A glutamine stood out from a helix of the target, an HPr family phosphocarrier protein from Evansella, offering an amide that could both give and accept hydrogen bonds. The site around it spanned two helices and their adjoining loops, and the binder was a nanobody. All structures and binding changes described here were computed predictions, not observations.

Target sequence: MKEKTIIIPEPGLHPEAVSNLVQLAGTYVSSLTISYHGKTVDLKSILGVLSLGIPAGTEIKIIADGEDETDALENIADYFNKQKSA

Starting nanobody: EVQLVESGGGLVQAGGSLRLSCAASGSIAGINAIGWYRQAPGKQRVVVASILSNGYIVYSNSVKGRFTISRDNAKNTVYLQMNSLKPEDTAVYYCWLRDAFNRDYWGQGTQVTVSS

Modelled complex:
Amino acid sequence: MKEKTIIIPEPGLHPEAVSNLVQLAGTYVSSLTISYHGKTVDLKSILGVLSLGIPAGTEIKIIADGEDETDALENIADYFNKQKSA
Amino acid sequence: EVQLVESGGGLVQAGGSLRLSCAASGSIAGINAIGWYRQAPGKQRVVVASILSNGYIVYSNSVKGRFTISRDNAKNTVYLQMNSLKPEDTAVYYCWLRDAFNRDYWGQGTQVTVSS
């Protein structure tokens, strides 16, 4: 099990961004959860992630557990970094 | 109702190359993701490379720079070009498709064996 802290870029996790993130998370066999203000939800659940209402600039934690946990954390972090460089 | 047929697997020496192909047929309700997974003995089936509906391409860290995924939308075919193969790449490789309703479809798998 590994975890990584990520700062959510502008404009935050609006529905399209959540959909794209959930699609990416769904490629990994590892369990993936997102933690925000003491709440944790399945990162592979679009409704779960939307329920958090995470604004831009917020620090969140992603927790991965499984055979591809390191790949998942690194590629999800890289995905957010590429969003910033747009 | 969706069928995925892999081809191109086989035995190759370390440092060699293989090109996998996967043809998708049947009633496809859109494509949210398409790609390749592999399963080594005693391991879970894990993503090697995939193309998401937004065009984002995912590679396993162990294959970045060596493998290239590509897609021919006219033929509903996805390819995996595997260069600089290592014994660690030995696995059964599966074609995978996730449709617009997030249903997963898998091919039968093709064996890739990389000898030293």

Residues are numbered sequentially along each chain, not by an antibody scheme. At the outset, the binder's CDR2 lay across target Asn20, Gln23, Leu24, Asn75 and Tyr79, while its framework met target Thr27, Tyr28 and an acidic stretch from Glu67 to Glu74.

The first round tried p.Ala33Asn in CDR1, where the alanine had no lasting contact with the target. Introducing it left the predicted affinity about unchanged, and the starting design remained the current lead. The asparagine hydrogen-bonded to the backbone of target Gln23, while binder Tyr56 shifted from target Leu24 toward Lys82, so gains and losses may have cancelled.

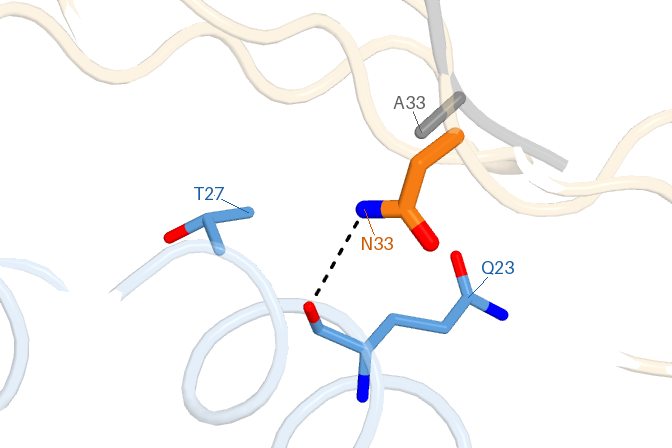
The p.Ala33Asn swap, with the old side chain in gray, the new one in orange, and target Gln23 and Thr27 in blue. These views use one predicted model apiece and draw its polar contacts as dashes; the discussion ignores those that don't recur across predictions.

The second round combined p.Ser50Asn, p.Tyr56Phe and p.Val58Leu in CDR2. The serine had grazed target Thr27, the tyrosine had rested on Leu24 and Tyr79, and the valine had brushed Leu24, Thr27, Tyr28 and Asn75. Here the swaps lowered predicted binding sharply and were dropped. The complex could not be modelled with confidence, so neither a contact nor a single swap could be blamed.

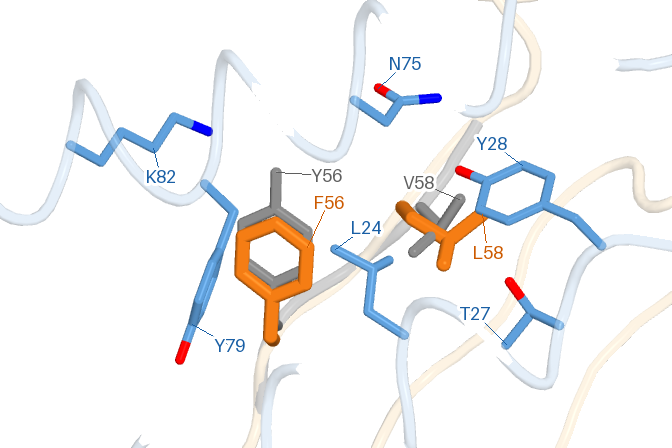
The p.Tyr56Phe and p.Val58Leu swaps near target Leu24, Thr27, Tyr28, Asn75, Tyr79 and Lys82.

Next, p.Val58Ser replaced the same CDR2 valine, loosely set among target Leu24, Thr27, Tyr28 and Asn75. Carrying it, the modelled complex appeared more stable, and the variant became the current lead. The serine hydrogen-bonded to target Tyr28 and Asn75. Binder Tyr56 gained bonds to target Asp78 and the Asn75 backbone, and binder Trp96 settled against target Thr27, although binder Ser53 released target Gln23. A hydroxyl-bearing side chain probably suited this partly polar patch better than pure hydrocarbon.

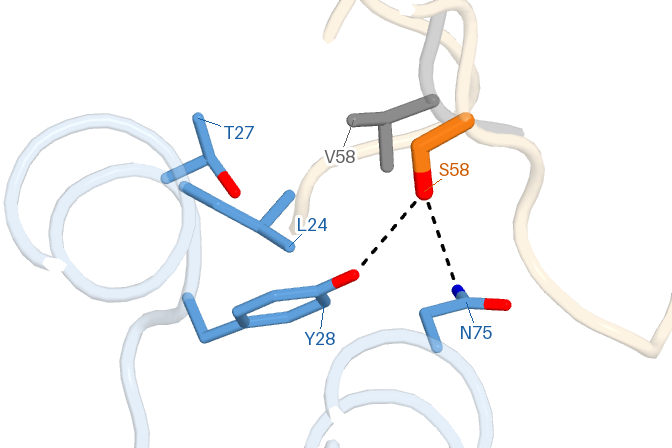
The p.Val58Ser swap among target Leu24, Thr27, Tyr28 and Asn75.

In the fourth round, p.Tyr56Phe took the hydroxyl from a CDR2 tyrosine that lay on target Leu24 and Tyr79 and bonded to Asp78 and the Asn75 backbone. The variant's predicted binding paralleled that of the current lead, and it was not kept. The phenylalanine lay against target Leu24, Tyr79 and Lys82, while binder Ser58 traded its hydrogen bonds for packing against target Asn75. Packing apparently made up for the lost polar contacts.

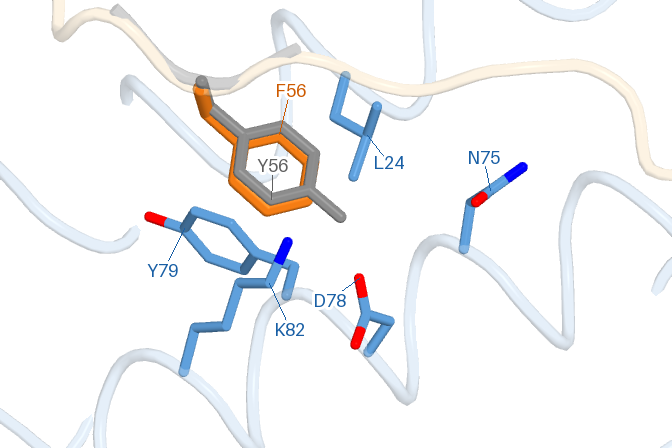
The p.Tyr56Phe swap beside target Leu24, Asn75, Asp78, Tyr79 and Lys82.

In CDR3, p.Asn102Asp put a charge on a side chain that had hydrogen-bonded to target Gln23. The swap made computed binding little different and was set aside. The aspartate found no steady partner, but binder Ser53 regained its bond to that glutamine, perhaps in compensation.

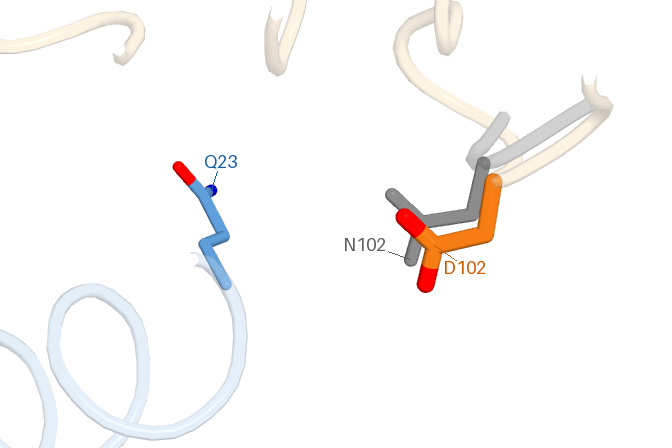
The p.Asn102Asp swap with target Gln23.

The sixth round tried p.Asn32Glu in CDR1, where the asparagine leaned on target Gln23. Introducing the glutamate left predicted affinity much as it was, and the current lead stood. The new side chain hydrogen-bonded to the glutamine, a gain that may only have repaid the cost of drawing a carboxylate out of water.

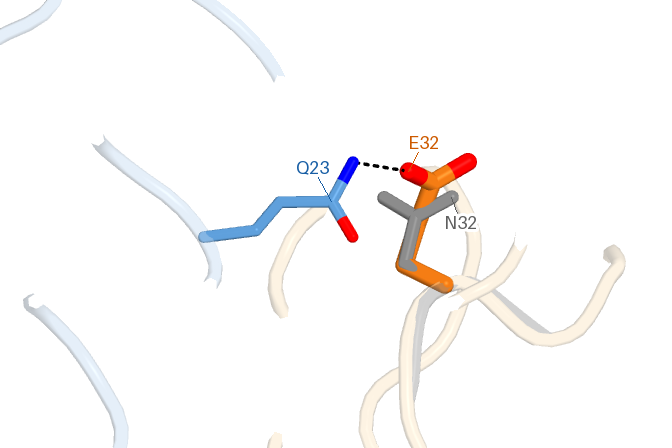
The p.Asn32Glu swap with target Gln23.

With p.Asn32Pro, the same asparagine resting on target Gln23 gave way to a rigid ring. Here the swap kept predicted binding steady and was not adopted. The proline only skimmed the glutamine, suggesting that contact from this position counted for little.

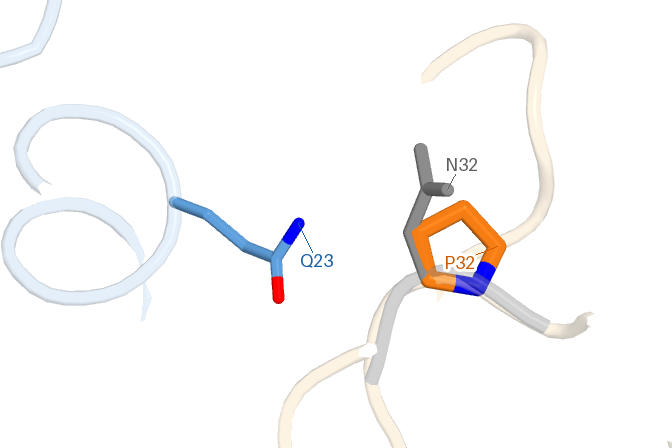
The p.Asn32Pro swap with target Gln23.

The eighth round joined p.Asn54Phe and p.Tyr56His in CDR2 with p.Ala100Pro in CDR3. The asparagine had scarcely reached target Asn20 and Tyr79, the tyrosine had held its contacts with target Leu24, Asn75, Asp78 and Tyr79, and the alanine had no regular partner. Carrying all three, the modelled complex appeared more stable, and this design became the current lead. The phenylalanine spread over target Asn20, Gln23 and Tyr79, the histidine kept only Tyr79, and the proline made no lasting contact. Binder Ser53 again bonded to target Gln23. The broad new ring was a plausible source of the gain, though this round could not apportion credit.

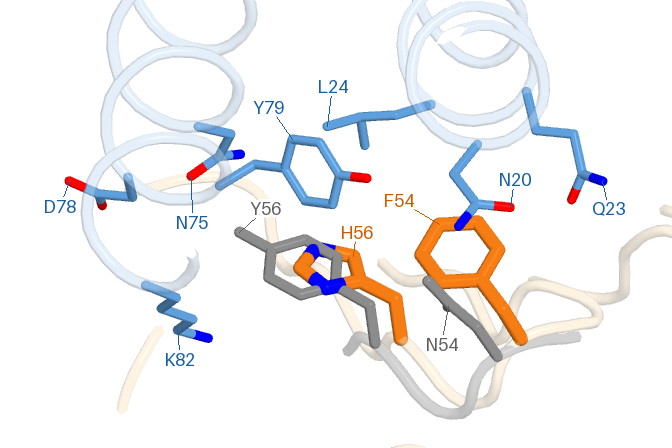
The p.Tyr56His and p.Asn54Phe swaps with target residues including Asn20, Gln23, Leu24 and Tyr79.

The CDR2 swap p.Ser50Asn then came alone, at a serine in faint contact with target Thr27. In predicted binding the variant underperformed the current lead, so serine stayed. The asparagine hydrogen-bonded to that threonine, but binder Val47 lost its packing against it. The larger side chain may have disturbed a framework contact worth more than the new bond.

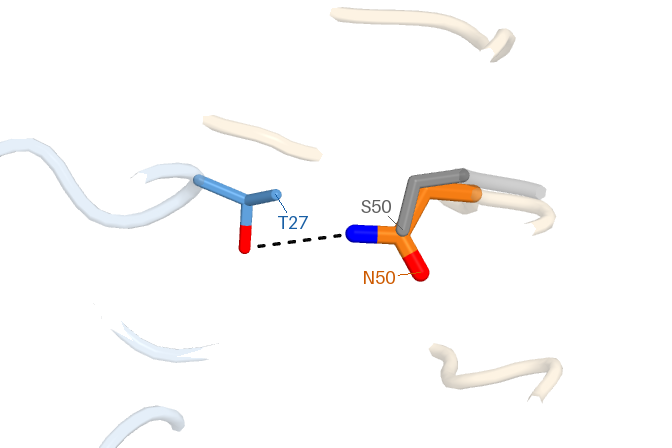
The p.Ser50Asn swap with target Thr27.

In the tenth round, p.Ser58Tyr enlarged the CDR2 serine that bonded to target Tyr28 and Asn75. The swap made expected binding essentially no different and was not retained. The ring lay against target Leu24 and Asn75, while binder Asn61 lost its packing on target Asp71 and binder Lys64 its bond to target Asn75. The position seemed to accept a large hydroxyl-bearing residue too, with new packing offsetting the lost contacts.

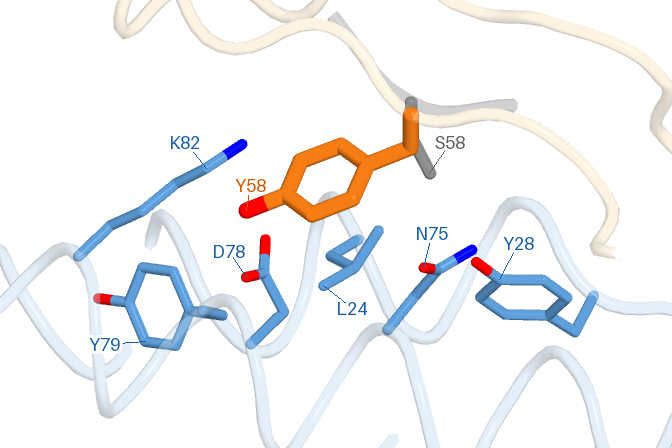
The p.Ser58Tyr swap with target residues including Leu24, Tyr28 and Asn75.

The eleventh round returned to p.Ala33Asn, at the CDR1 alanine that still lacked a steady partner. Introducing it increased predicted affinity, and it joined the current lead. The asparagine now hydrogen-bonded to the side chain of target Gln23, not its backbone, and binder Arg98 gained a bond to the backbone of target Gly26. The swaps adopted since the first round had probably altered the surroundings enough for the amides to pair usefully.

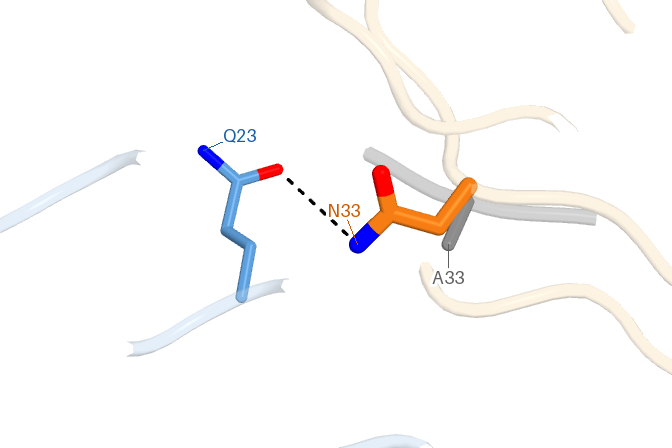
The p.Ala33Asn swap with target Gln23.

Then p.Arg98Gly removed the CDR3 side chain that bonded to the backbone of target Gly26. Here the swap lowered computed binding and was discarded. The glycine held no contact, and new packing of binder His56 on target Leu24 and binder Pro100 on target Gln23 did not make up the difference. Arginine's long reach probably mattered, and glycine may also have loosened the loop.

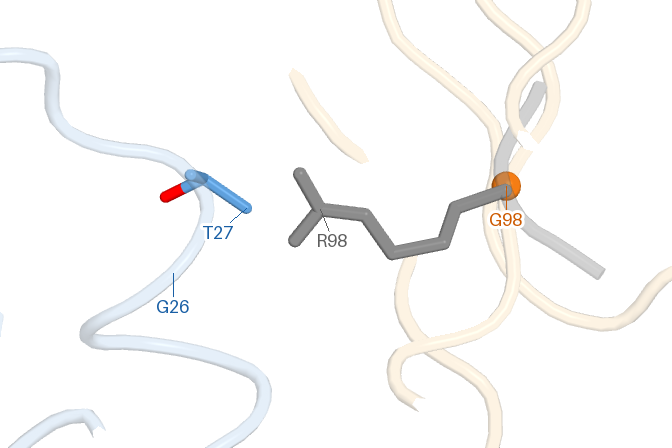
The p.Arg98Gly swap with target Gly26 and Thr27.

The thirteenth round grouped p.Phe54Glu and p.Tyr59Arg in CDR2 with p.Arg98His in CDR3. The phenylalanine had covered target Asn20, Gln23 and Tyr79, the tyrosine's backbone had bonded to target Asn75, and the arginine had reached target Gly26. Carrying these swaps, the modelled complex appeared far less stable than the current lead, and none was kept. The glutamate hydrogen-bonded to target Asn20 and Tyr79, and binder Arg59 preserved the backbone bond, but the histidine lost hold of the target. Binder Ser53 and Lys64 also lost their bonds. Giving up both the ring and the link to target Gly26 probably contributed, in unknown shares.

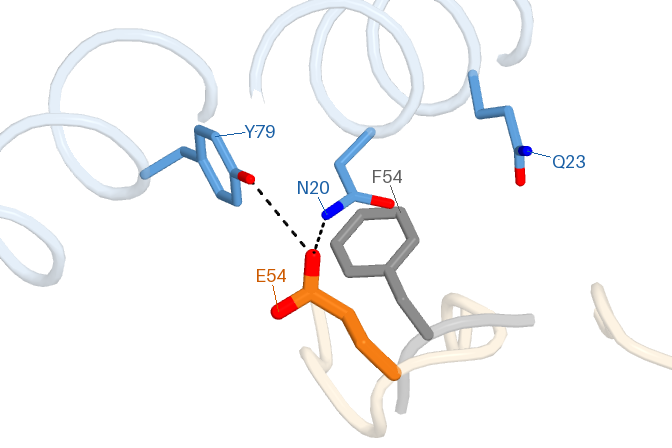
The p.Phe54Glu swap with target Asn20, Gln23 and Tyr79.

On its own, p.Phe54Leu exchanged the CDR2 ring over target Asn20, Gln23 and Tyr79 for a branched chain. The variant's predicted binding fell short of the current lead's, and phenylalanine remained. The leucine merely brushed target Glu16 and Asn20, and binder His56 came away from target Tyr79. Hydrophobicity alone seemed insufficient where a flat ring could span both helices.

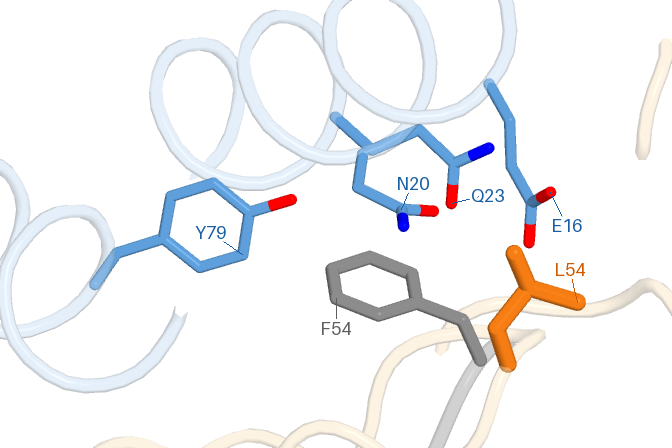
The p.Phe54Leu swap with target Glu16, Asn20, Gln23 and Tyr79.

The fifteenth round brought p.Ser53Gly and p.Tyr59Asp in CDR2 together with p.Arg98Leu in CDR3. The old residues had hydrogen-bonded to target Gln23, Asn75 and Gly26, respectively. The swaps made predicted binding far weaker and were rejected. All those bonds vanished, as did the contacts of binder Lys64 with target Asn75 and binder Trp96 with target Thr27, despite some new CDR2 packing. The aspartate may also have been repelled by the target's acidic stretch, but its effect was not isolated.

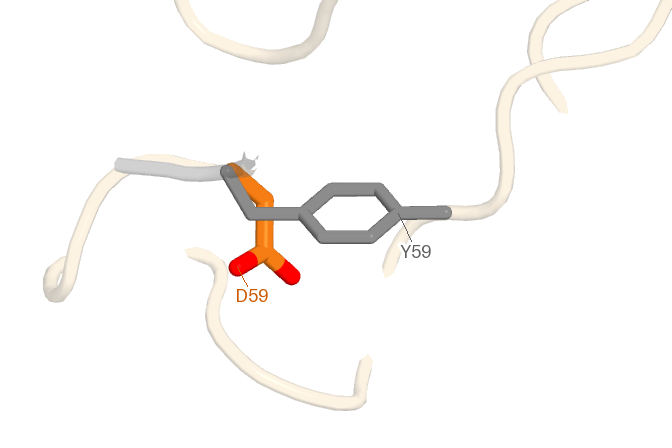
The p.Tyr59Asp swap, with no target residue near enough to be drawn.

In the sixteenth round, p.Leu52Ile moved the branch point of a CDR2 side chain seated on target Gln23 and Leu24. Introducing it decreased predicted affinity, so leucine was retained. The isoleucine kept those contacts and added target Thr27, but binder Asn33 lost its bond to target Gln23, and binder Phe54 lifted off target Gln23 and Tyr79. Branching nearer the backbone probably nudged these neighbors out of place.

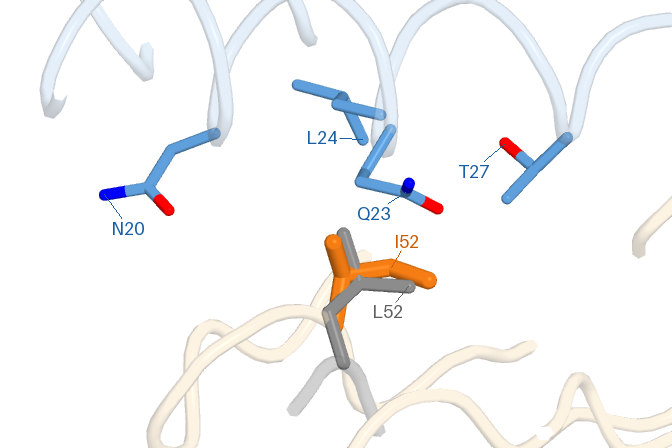
The p.Leu52Ile swap with target Asn20, Gln23, Leu24 and Thr27.

The best design was therefore that of the eleventh round, carrying p.Ala33Asn, p.Asn54Phe, p.Tyr56His, p.Val58Ser and p.Ala100Pro. It was predicted to bind far better than the starting nanobody, with a confidently modelled interface.

Final nanobody: EVQLVESGGGLVQAGGSLRLSCAASGSIAGINNIGWYRQAPGKQRVVVASILSFGHISYSNSVKGRFTISRDNAKNTVYLQMNSLKPEDTAVYYCWLRDPFNRDYWGQGTQVTVSS

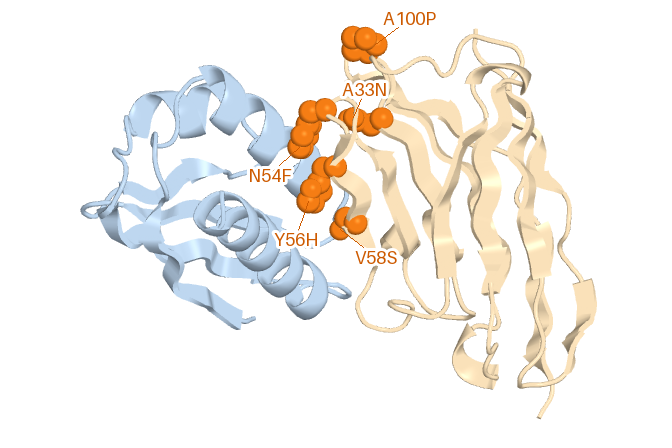
The whole final complex, with the target in pale blue, the binder in pale orange and the side chains that differ from the start as orange spheres.

The predictions favored a binder that surrounded target Gln23, with an amide at binder position 33, leucine at 52, a small hydrogen-bonding residue at 53 and an aromatic ring at 54 that also reached target Asn20 and Tyr79. They favored arginine at 98, long enough to reach the backbone of target Gly26, and serine over valine at 58 beside target Asn75, where tyrosine did about as well. Binder Tyr37, Val47 and Trp96 held target Thr27, while binder Lys43, Gln44, Val46 and Asn61 lined the acidic stretch, though none of these was varied. Binder positions 32, 56 and 102 tolerated the single swaps tried.

The predictions disfavored asparagine at binder position 50, isoleucine at 52, and loss of the ring at 54 or the arginine at 98. Charged residues at 59 appeared only in combinations that fared badly, so they remained suspect but unproven. A new hydrogen bond or packing contact was no assurance of better predicted binding, especially when it cost a neighbor its own.